# Nanobody substitutions against a LysR family transcriptional regulator

The target was a LysR family transcriptional regulator from Burkholderiaceae.

Target sequence: MASDPIPAPDKPLDLLDVALFVRAALLANVTAAGREFGVSAAVASARIAQLERQLGARLLHRTTRRISLTQDGEGPMAHADTLLSAAEAARAWGGRGRTVPYGGLQ

Starting nanobody, numbered sequentially: EVQLVESGGGLVQAGESLRLSCAASGSISSIYYMGWYRQPPGKQREGVAAILKSGRTDYAESVKGRFAISKANAKNTVYLQMNSLRPEDTAVYYCKVYRGGTDYWGQGTQVTVSS

The two are predicted to dock like this:
């Protein structure tokens, strides 16, 4: 449309979207993933879908009772792992004594 | 194919600890992550803890601070240390391995926590 004659610059990936994707995949539960970050299941699902649109790939199979990682989701998951670990390390550096030892999201 | 052998379940009193283990064998190259999932009586299976190839871990909110997942990379074995057990933790605990687009599930081990 007229508002997009030149493609807009790609938006940066949102760390919350990435964190929700990883957690939903690993715990096999979008609702539980959202709870960790204080967002509803609907918001968590929408944020994961936003990430999928930004990456141009479906990252999770989301059937009625199952959440699982797709093959297309493996690459993004590997990069997400690195990204989130670096973000946690940066936070831990600034917040020494306020966080638990490395070993998981707290 | 990946084969999973779970062990360590049993009957314990509230406040006690158990350690579950799950050894993966077969076509185990490129295992991406492993985890524990539980099915309480009359409820859907839910994620408990998972560990990525990198060592990154995730936990269900209900078990944080009480359970710890770890792995022995050389053995492709994942452990779940379950401390301060509560009756609500009673469930069949399943090990899962994710590899190449496929989830492989163990047969499960019963954990029963009496008050």
């Amino acid at each position: 449309m007229a508002s997009d004659p030149i493609p807009a610059p790609d938006k940066p990936l949102d760390l919350l979207d990435v964190a929700l994707f990883v957690r939903a995949a690993l715990l096999a539960n979008v609702t539980a993933a959202g709870r960790e970050f204080g967002v509803s299941a609907a918001v968590a699902s929408a944020r994961i879908a936003q990430l999928e649109r930004q990456l141009g790939a479906r990252l999770l199979h989301r059937t009625t009772r199952r959440i699982s990682l797709t093959q297309d989701g493996e690459g993004p998951m590997a990069h997400a792992d690195t990204l989130l670990s670096a973000a946690e390390a940066a936070r831990a550096w600034g917040g020494r004594g306020r966080t638990v030892p490395y070993g998981g999201l707290q | 194919e990946v084969q999973l052998v779970e062990s360590g379940g049993g009957l314990v009193q509230a406040g006690e600890s158990l350690r579950l283990s799950c050894a993966a064998s077969g076509s185990i190259s490129s295992i991406y992550y492993m985890g524990w999932y539980r099915q309480p009586p009359g409820k859907q299976r839910e994620g408990v803890a998972a560990i990525l190839k990198s060592g990154r871990t995730d936990y269900a909110e209900s078990v944080k601070g009480r359970f710890a997942i770890s792995k022995a990379n050389a053995k492709n074995t994942v452990y779940l240390q379950m401390n301060s057990l509560r009756p609500e933790d009673t469930a069949v605990y399943y090990c899962k391995v994710y590899r190449g687009g496929t989830d492989y599930w163990g047969q499960g081990t019963q954990v029963t926590v009496s008050s």

All structures and binding outcomes here are computed predictions, with no measurements behind them.

## CDR3 and CDR2 against the target's helices

The first trial, p.Tyr98Phe, changed a CDR3 tyrosine that lay against target Leu69 and Glu74 and hydrogen-bonded to Glu74 and the backbone of Leu69 and Thr70. Our calculations indicated that it disfavored complex formation relative to the parent, the best design so far. The variant could not be placed reliably, suggesting that the missing hydroxyl had been an anchor.

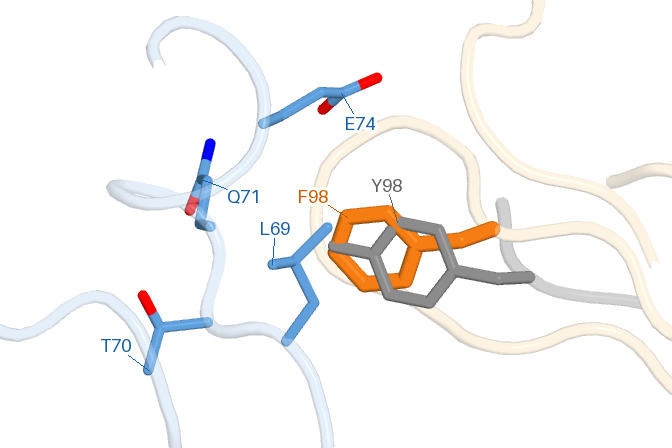
The p.Tyr98Phe site, with the old side chain gray, the new one orange, and target Leu69, Thr70, Gln71 and Glu74 blue. These views use one predicted model apiece and draw its polar contacts as dashes; the text counts only contacts that most of the models share.

In CDR2, p.Arg56His replaced an arginine resting on target Asp81, Leu84 and Leu105. It probably left the binder holding the target much less tightly. No dependable binding mode emerged; histidine may have lacked the reach and charge for this partly acidic surface.

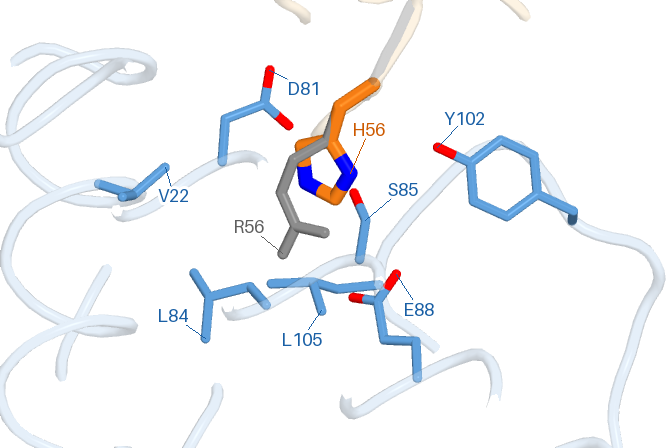
The p.Arg56His variant overlaid on the parent's pose, near target Asp81, Leu84 and Leu105.

Next, p.Arg56Glu reversed the charge of the same arginine beside target Asp81. The computed verdict was greatly reduced binding. The pose was uncertain, but a carboxylate would plausibly be repelled by target Asp81 and Glu88.

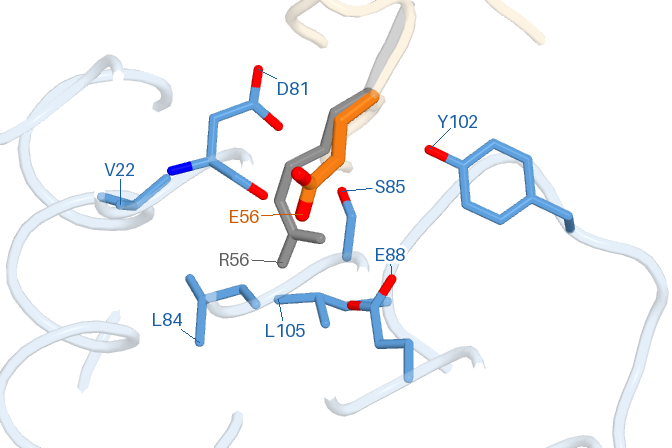
The p.Arg56Glu variant overlaid on the parent's pose, near target Asp81, Leu84 and Glu88.

The substitution p.Tyr59Phe altered a CDR2 residue whose backbone hydrogen-bonded to target Arg23. Predicted binding stayed about level, and the parent was kept. The bond survived, presumably because it did not involve the hydroxyl.

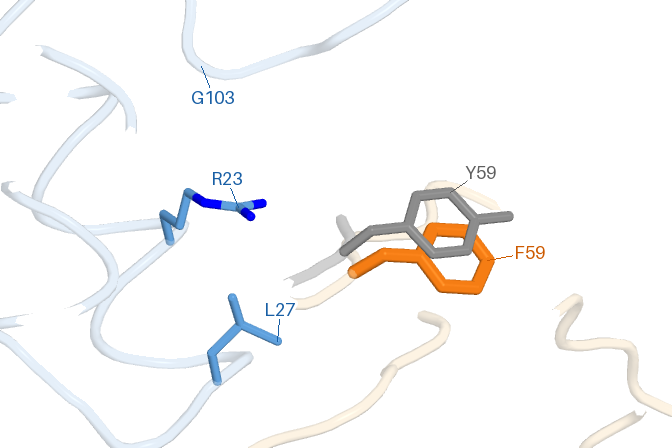
The p.Tyr59Phe site with target Arg23 and Leu27.

In CDR3, p.Gly101Thr added a branched side chain where the backbone hydrogen-bonded to target Glu74. Once it was introduced, the modelled interaction weakened sharply. No trustworthy pose was found; threonine may have crowded this close approach or strained the loop.

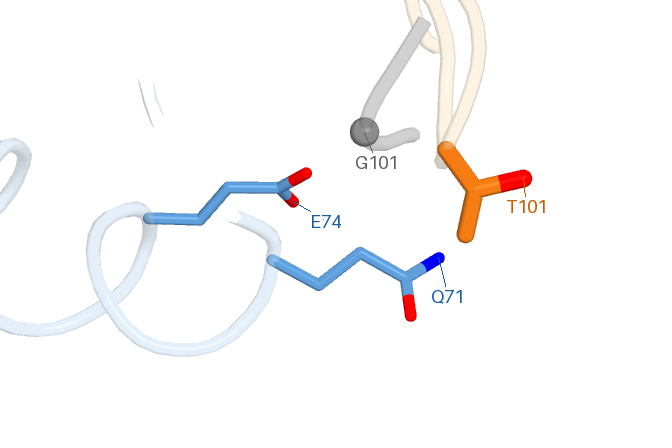
The p.Gly101Thr variant overlaid on the parent's pose, near target Gln71 and Glu74.

With p.Arg56Asn, a short, neutral amide replaced the arginine lying across target Asp81, Leu84 and Leu105. Our calculations indicated that this strongly disfavored the complex. The placement was again unreliable, suggesting that polarity alone could not replace arginine.

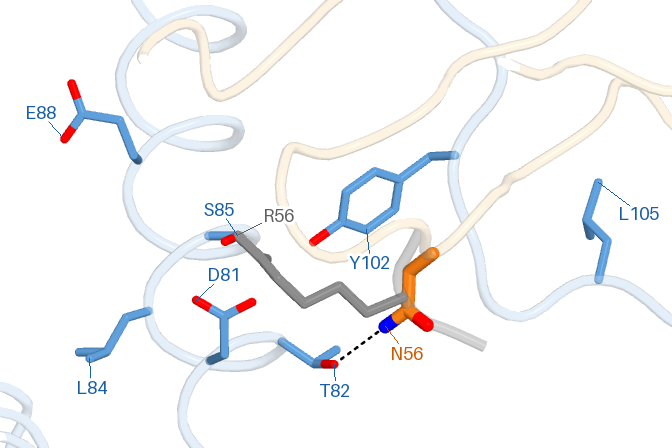
The p.Arg56Asn site with target Asp81, Leu84, Ser85 and Glu88.

## Near target Arg23 and Ser68

The substitution p.Asp58Glu lengthened a CDR2 acid that touched target Arg23 and Leu26 and formed a salt bridge with Arg23. It probably left the binder holding the target much more tightly, and the variant became the parent. Glu58 kept those contacts, while framework Gly47 gained a backbone-to-backbone hydrogen bond with target Leu27. The extra methylene may have let the framework settle closer without breaking the salt bridge.

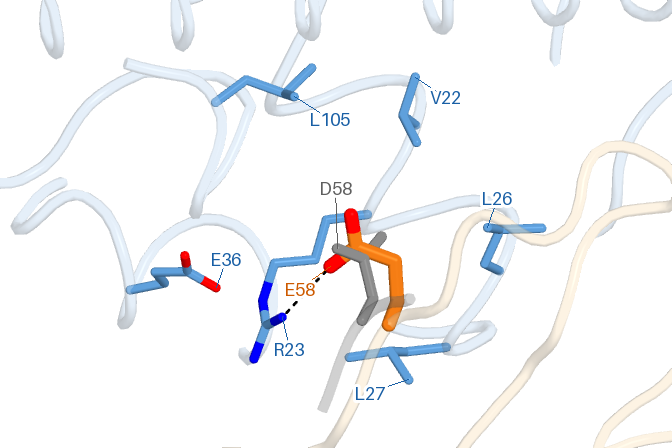
The p.Asp58Glu site with target Val22, Arg23, Leu26 and Leu27.

In CDR3, p.Asp103Thr replaced an aspartate that only grazed target Ser68. The computed verdict was greatly reduced binding. No credible pose resulted, and so faint a contact did not explain the loss.

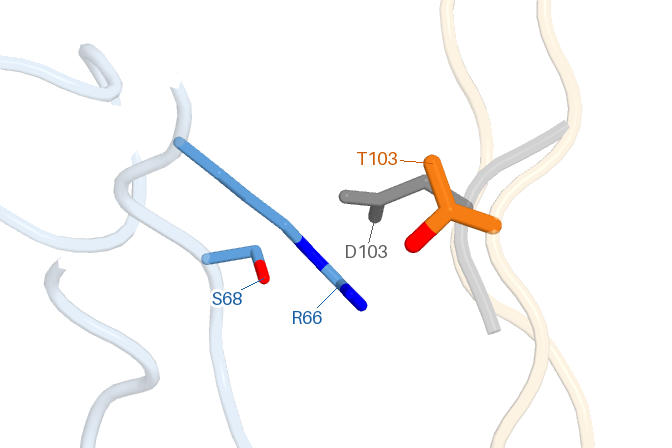
The p.Asp103Thr variant overlaid on the parent's pose, near target Arg66 and Ser68.

The substitution p.Glu58Trp put an indole in place of the glutamate that met target Arg23 and Leu26. Predicted binding went down steeply. The complex could not be modelled with confidence; tryptophan cannot form the salt bridge and was probably too bulky.

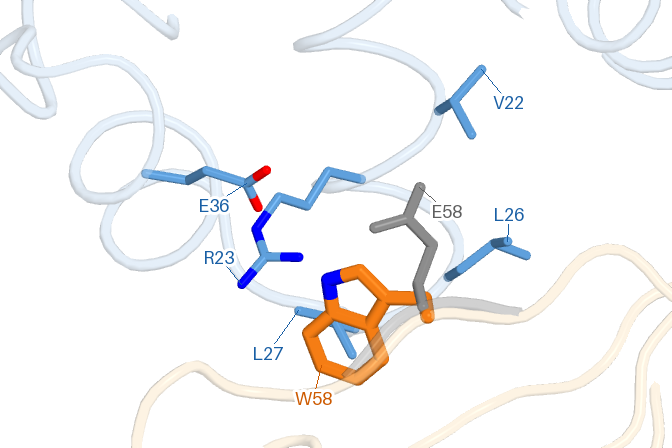
The p.Glu58Trp variant overlaid on the parent's pose, near target Arg23, Leu26 and Leu27.

## Along target Leu69 to Asp81

In CDR2, p.Ser54Leu replaced a serine hydrogen-bonded to target Asp81. Once it was introduced, the modelled interaction weakened greatly. Leu54 pressed against Asp81 and bonded to it through the backbone. Binder Tyr32 traded its bond to the backbone of target Glu74 for one to the side chain and left Leu69 and Met77. A large nonpolar group likely suited the carboxylate poorly and disturbed the neighboring packing.

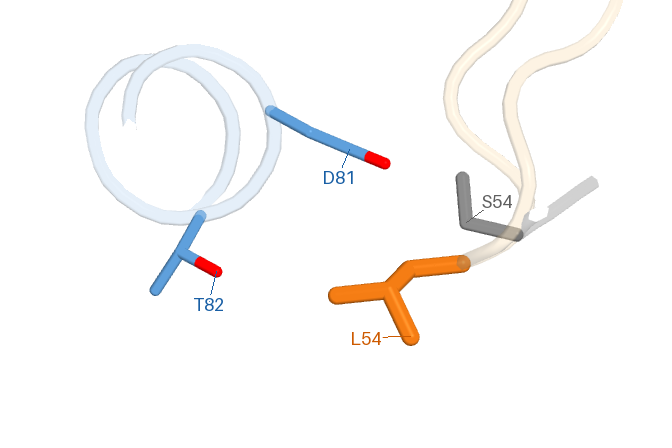
The p.Ser54Leu site with target Asp81 and Thr82.

The substitution p.Tyr98Arg replaced the CDR3 tyrosine engaging target Leu69, Thr70 and Glu74. Our calculations indicated that it disfavored the complex. Arg98 kept the bonds to the target backbone and formed a salt bridge with Glu74, but no longer lay against that residue. Binder Tyr32 and Tyr37 also lost contact with target Leu69 and Leu27, respectively. Together with the phenylalanine result, this suggested that both ring and hydroxyl mattered.

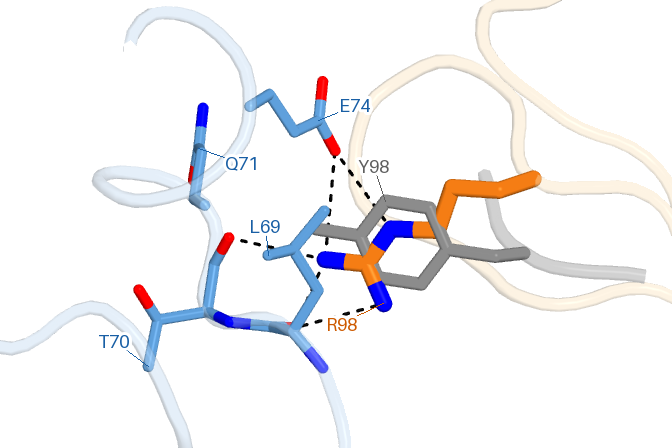
The p.Tyr98Arg site with target Leu69, Thr70 and Glu74.

In CDR1, p.Ile31Gly removed a side chain with no consistent target contact. It probably left the binder holding the target about as tightly, and the parent stayed. Glycine made no lasting contact either, so the position seemed peripheral.

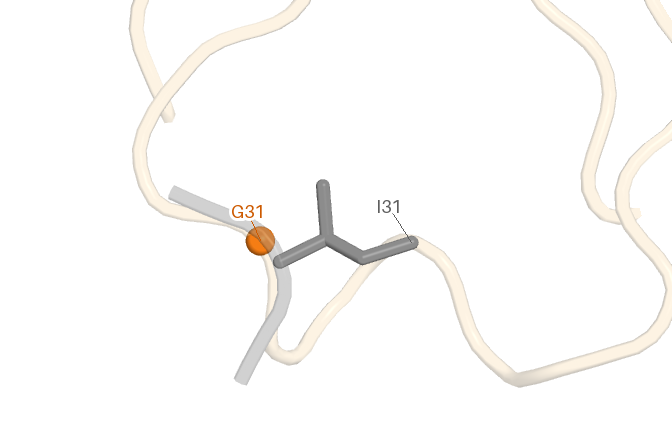
The p.Ile31Gly site, with no target residue near enough to be drawn.

The substitution p.Gly101Ser added a small side chain to the glycine whose backbone bonded to target Glu74. The computed verdict was reduced binding. Ser101 kept that bond, added another to Glu74 and touched Gln71, while binder Asp103 gained a salt bridge with target Arg66. However, binder Tyr32 again lost contact with target Leu69 and Met77. Since threonine had fared worse still, there was probably little room here for a side chain.

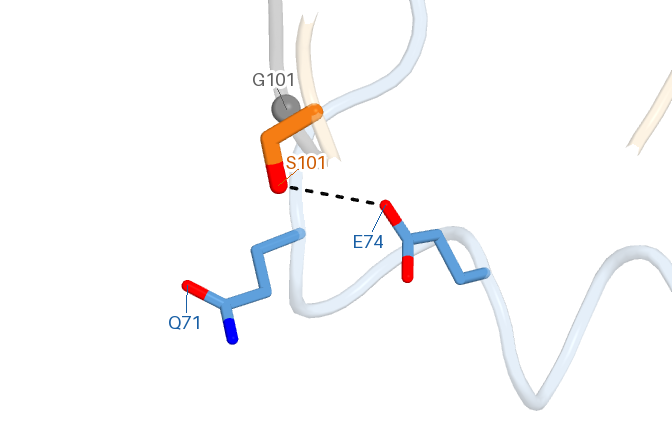
The p.Gly101Ser site with target Gln71 and Glu74.

In CDR1, p.Tyr32Phe changed a tyrosine that rested on target Leu69, Glu74 and Met77 and hydrogen-bonded to the backbone of Glu74 and Ala78. Predicted binding went up, and the variant became the parent. Phe32 kept the packing without the hydrogen bonds. Elsewhere, binder Gly100 gained a backbone bond to target Gln71 and binder Glu61 touched target Glu36, while binder Tyr33 left target Leu69. The hydroxyl's bonds may not have repaid the cost of burying it in a largely nonpolar patch.

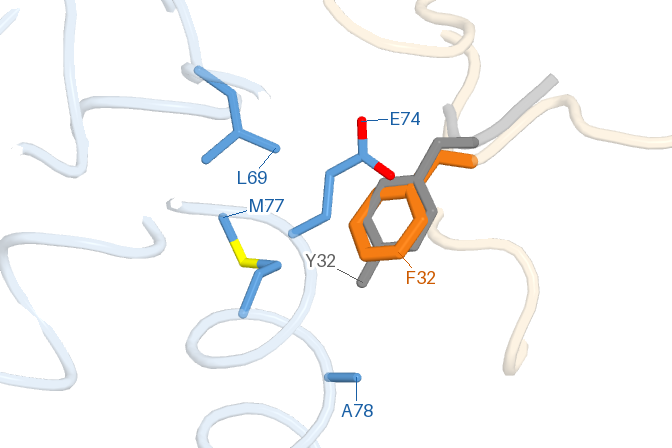
The p.Tyr32Phe site with target Leu69, Glu74, Met77 and Ala78.

## The charged CDR2 face and the neighboring loops

The substitution p.Arg56Lys conserved the charge of an arginine that, in this parent, lay on target Asp81 and Leu84, hydrogen-bonded to Ser85 and paired with Glu88. Once it was introduced, the modelled interaction weakened sharply. Lys56 formed a salt bridge with Asp81 but lost the other partners. Binder Glu58 also came close to the like-charged Asp81, and binder Lys64 lost its salt bridge with target Glu36. All the replacements at position 56 pointed to a need for arginine's length and broad guanidinium group.

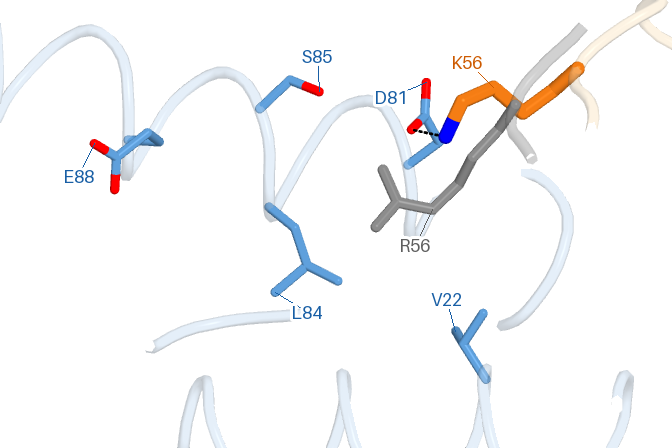
The p.Arg56Lys site with target Asp81, Leu84, Ser85 and Glu88.

The reversion p.Glu58Asp shortened the acid that now touched target Val22 and Leu26 and paired with Arg23. Our calculations indicated that it disfavored the complex. The salt bridge remained, but the pose shifted. Binder Arg56 paired with target Asp81 and left Leu84, while binder Lys64 and Gly100 lost their bonds to target Glu36 and Gln71. The shorter acid apparently reached Arg23 at the expense of contacts elsewhere.

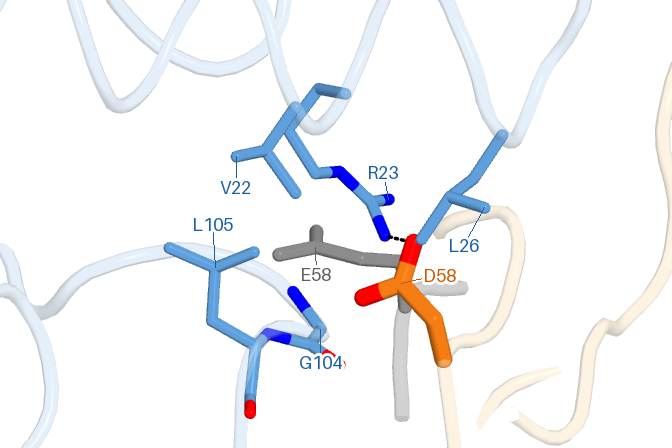
The p.Glu58Asp site with target Val22, Arg23 and Leu26.

In CDR3, p.Gly100Asn replaced a glycine whose backbone bonded to target Gln71. It probably left the binder holding the target about as tightly, and it was not carried forward. Asn100 only brushed Gln71 and Glu74, suggesting that the backbone bond had contributed little.

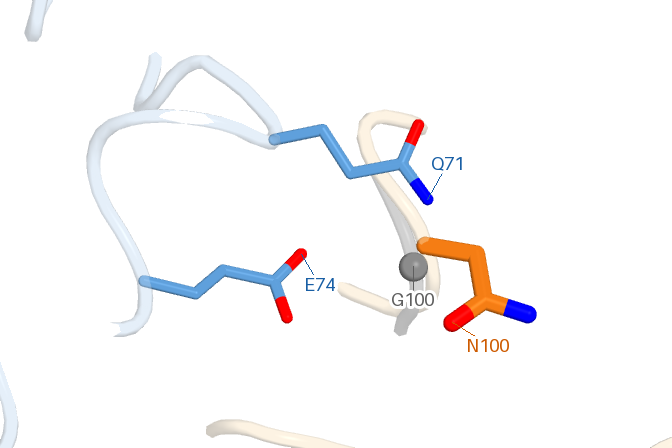
The p.Gly100Asn site with target Gln71 and Glu74.

In CDR1, p.Tyr33Trp enlarged a ring resting on target Leu26. The computed verdict was greatly reduced binding. Trp33 additionally reached target Ala25 and Met77, but binder Leu52 lost contact with target Leu26, and binder Tyr37 and Gly47 with Leu27. The indole likely acted as a wedge, pushing its neighbors off these leucines.

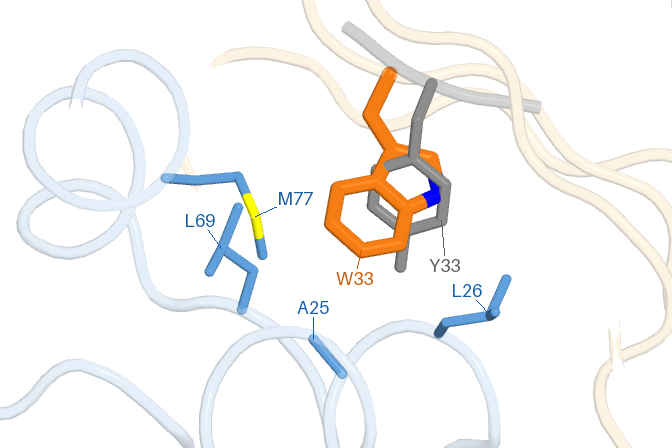
The p.Tyr33Trp site with target Ala25, Leu26, Leu69 and Met77.

## The whole interface

The best design carried p.Tyr32Phe+p.Asp58Glu. It was predicted to bind far better than the starting nanobody, with a confidently modelled interface.

Final sequence: EVQLVESGGGLVQAGESLRLSCAASGSISSIFYMGWYRQPPGKQREGVAAILKSGRTEYAESVKGRFAISKANAKNTVYLQMNSLRPEDTAVYYCKVYRGGTDYWGQGTQVTVSS

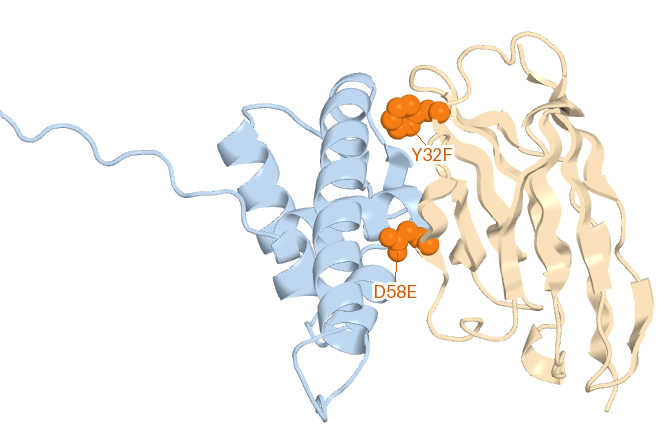
The final complex, with the target pale blue, the binder pale orange, and the side chains from p.Tyr32Phe+p.Asp58Glu as orange spheres.

The predictions favored a binder that covered the target's nonpolar patches closely. Binder Phe32 suited target Leu69 and Met77, and binder Tyr33, Tyr37, Gly47, Ala50 and Leu52 surrounded target Leu26 and Leu27, although of those five only Tyr33 was varied.

The polar sites favored specific shapes. In CDR2, these were a long acid, Glu58, for target Arg23; a small hydroxyl, Ser54, for target Asp81; and Arg56 for the stretch from Asp81 to Glu88. In CDR3, the models preferred the ring and hydroxyl of Tyr98 at target Leu69, Thr70 and Glu74, along with glycine at 101 and, for unclear reasons, aspartate at 103. Binder positions 31, 59 and 100 tolerated the one substitution tried at each.

The predictions argued against added bulk at binder positions 33, 54 and 101, tryptophan at 58, and even a charge-conserving replacement of Arg56. They also disfavored new local hydrogen bonds or salt bridges that came at the cost of packing elsewhere.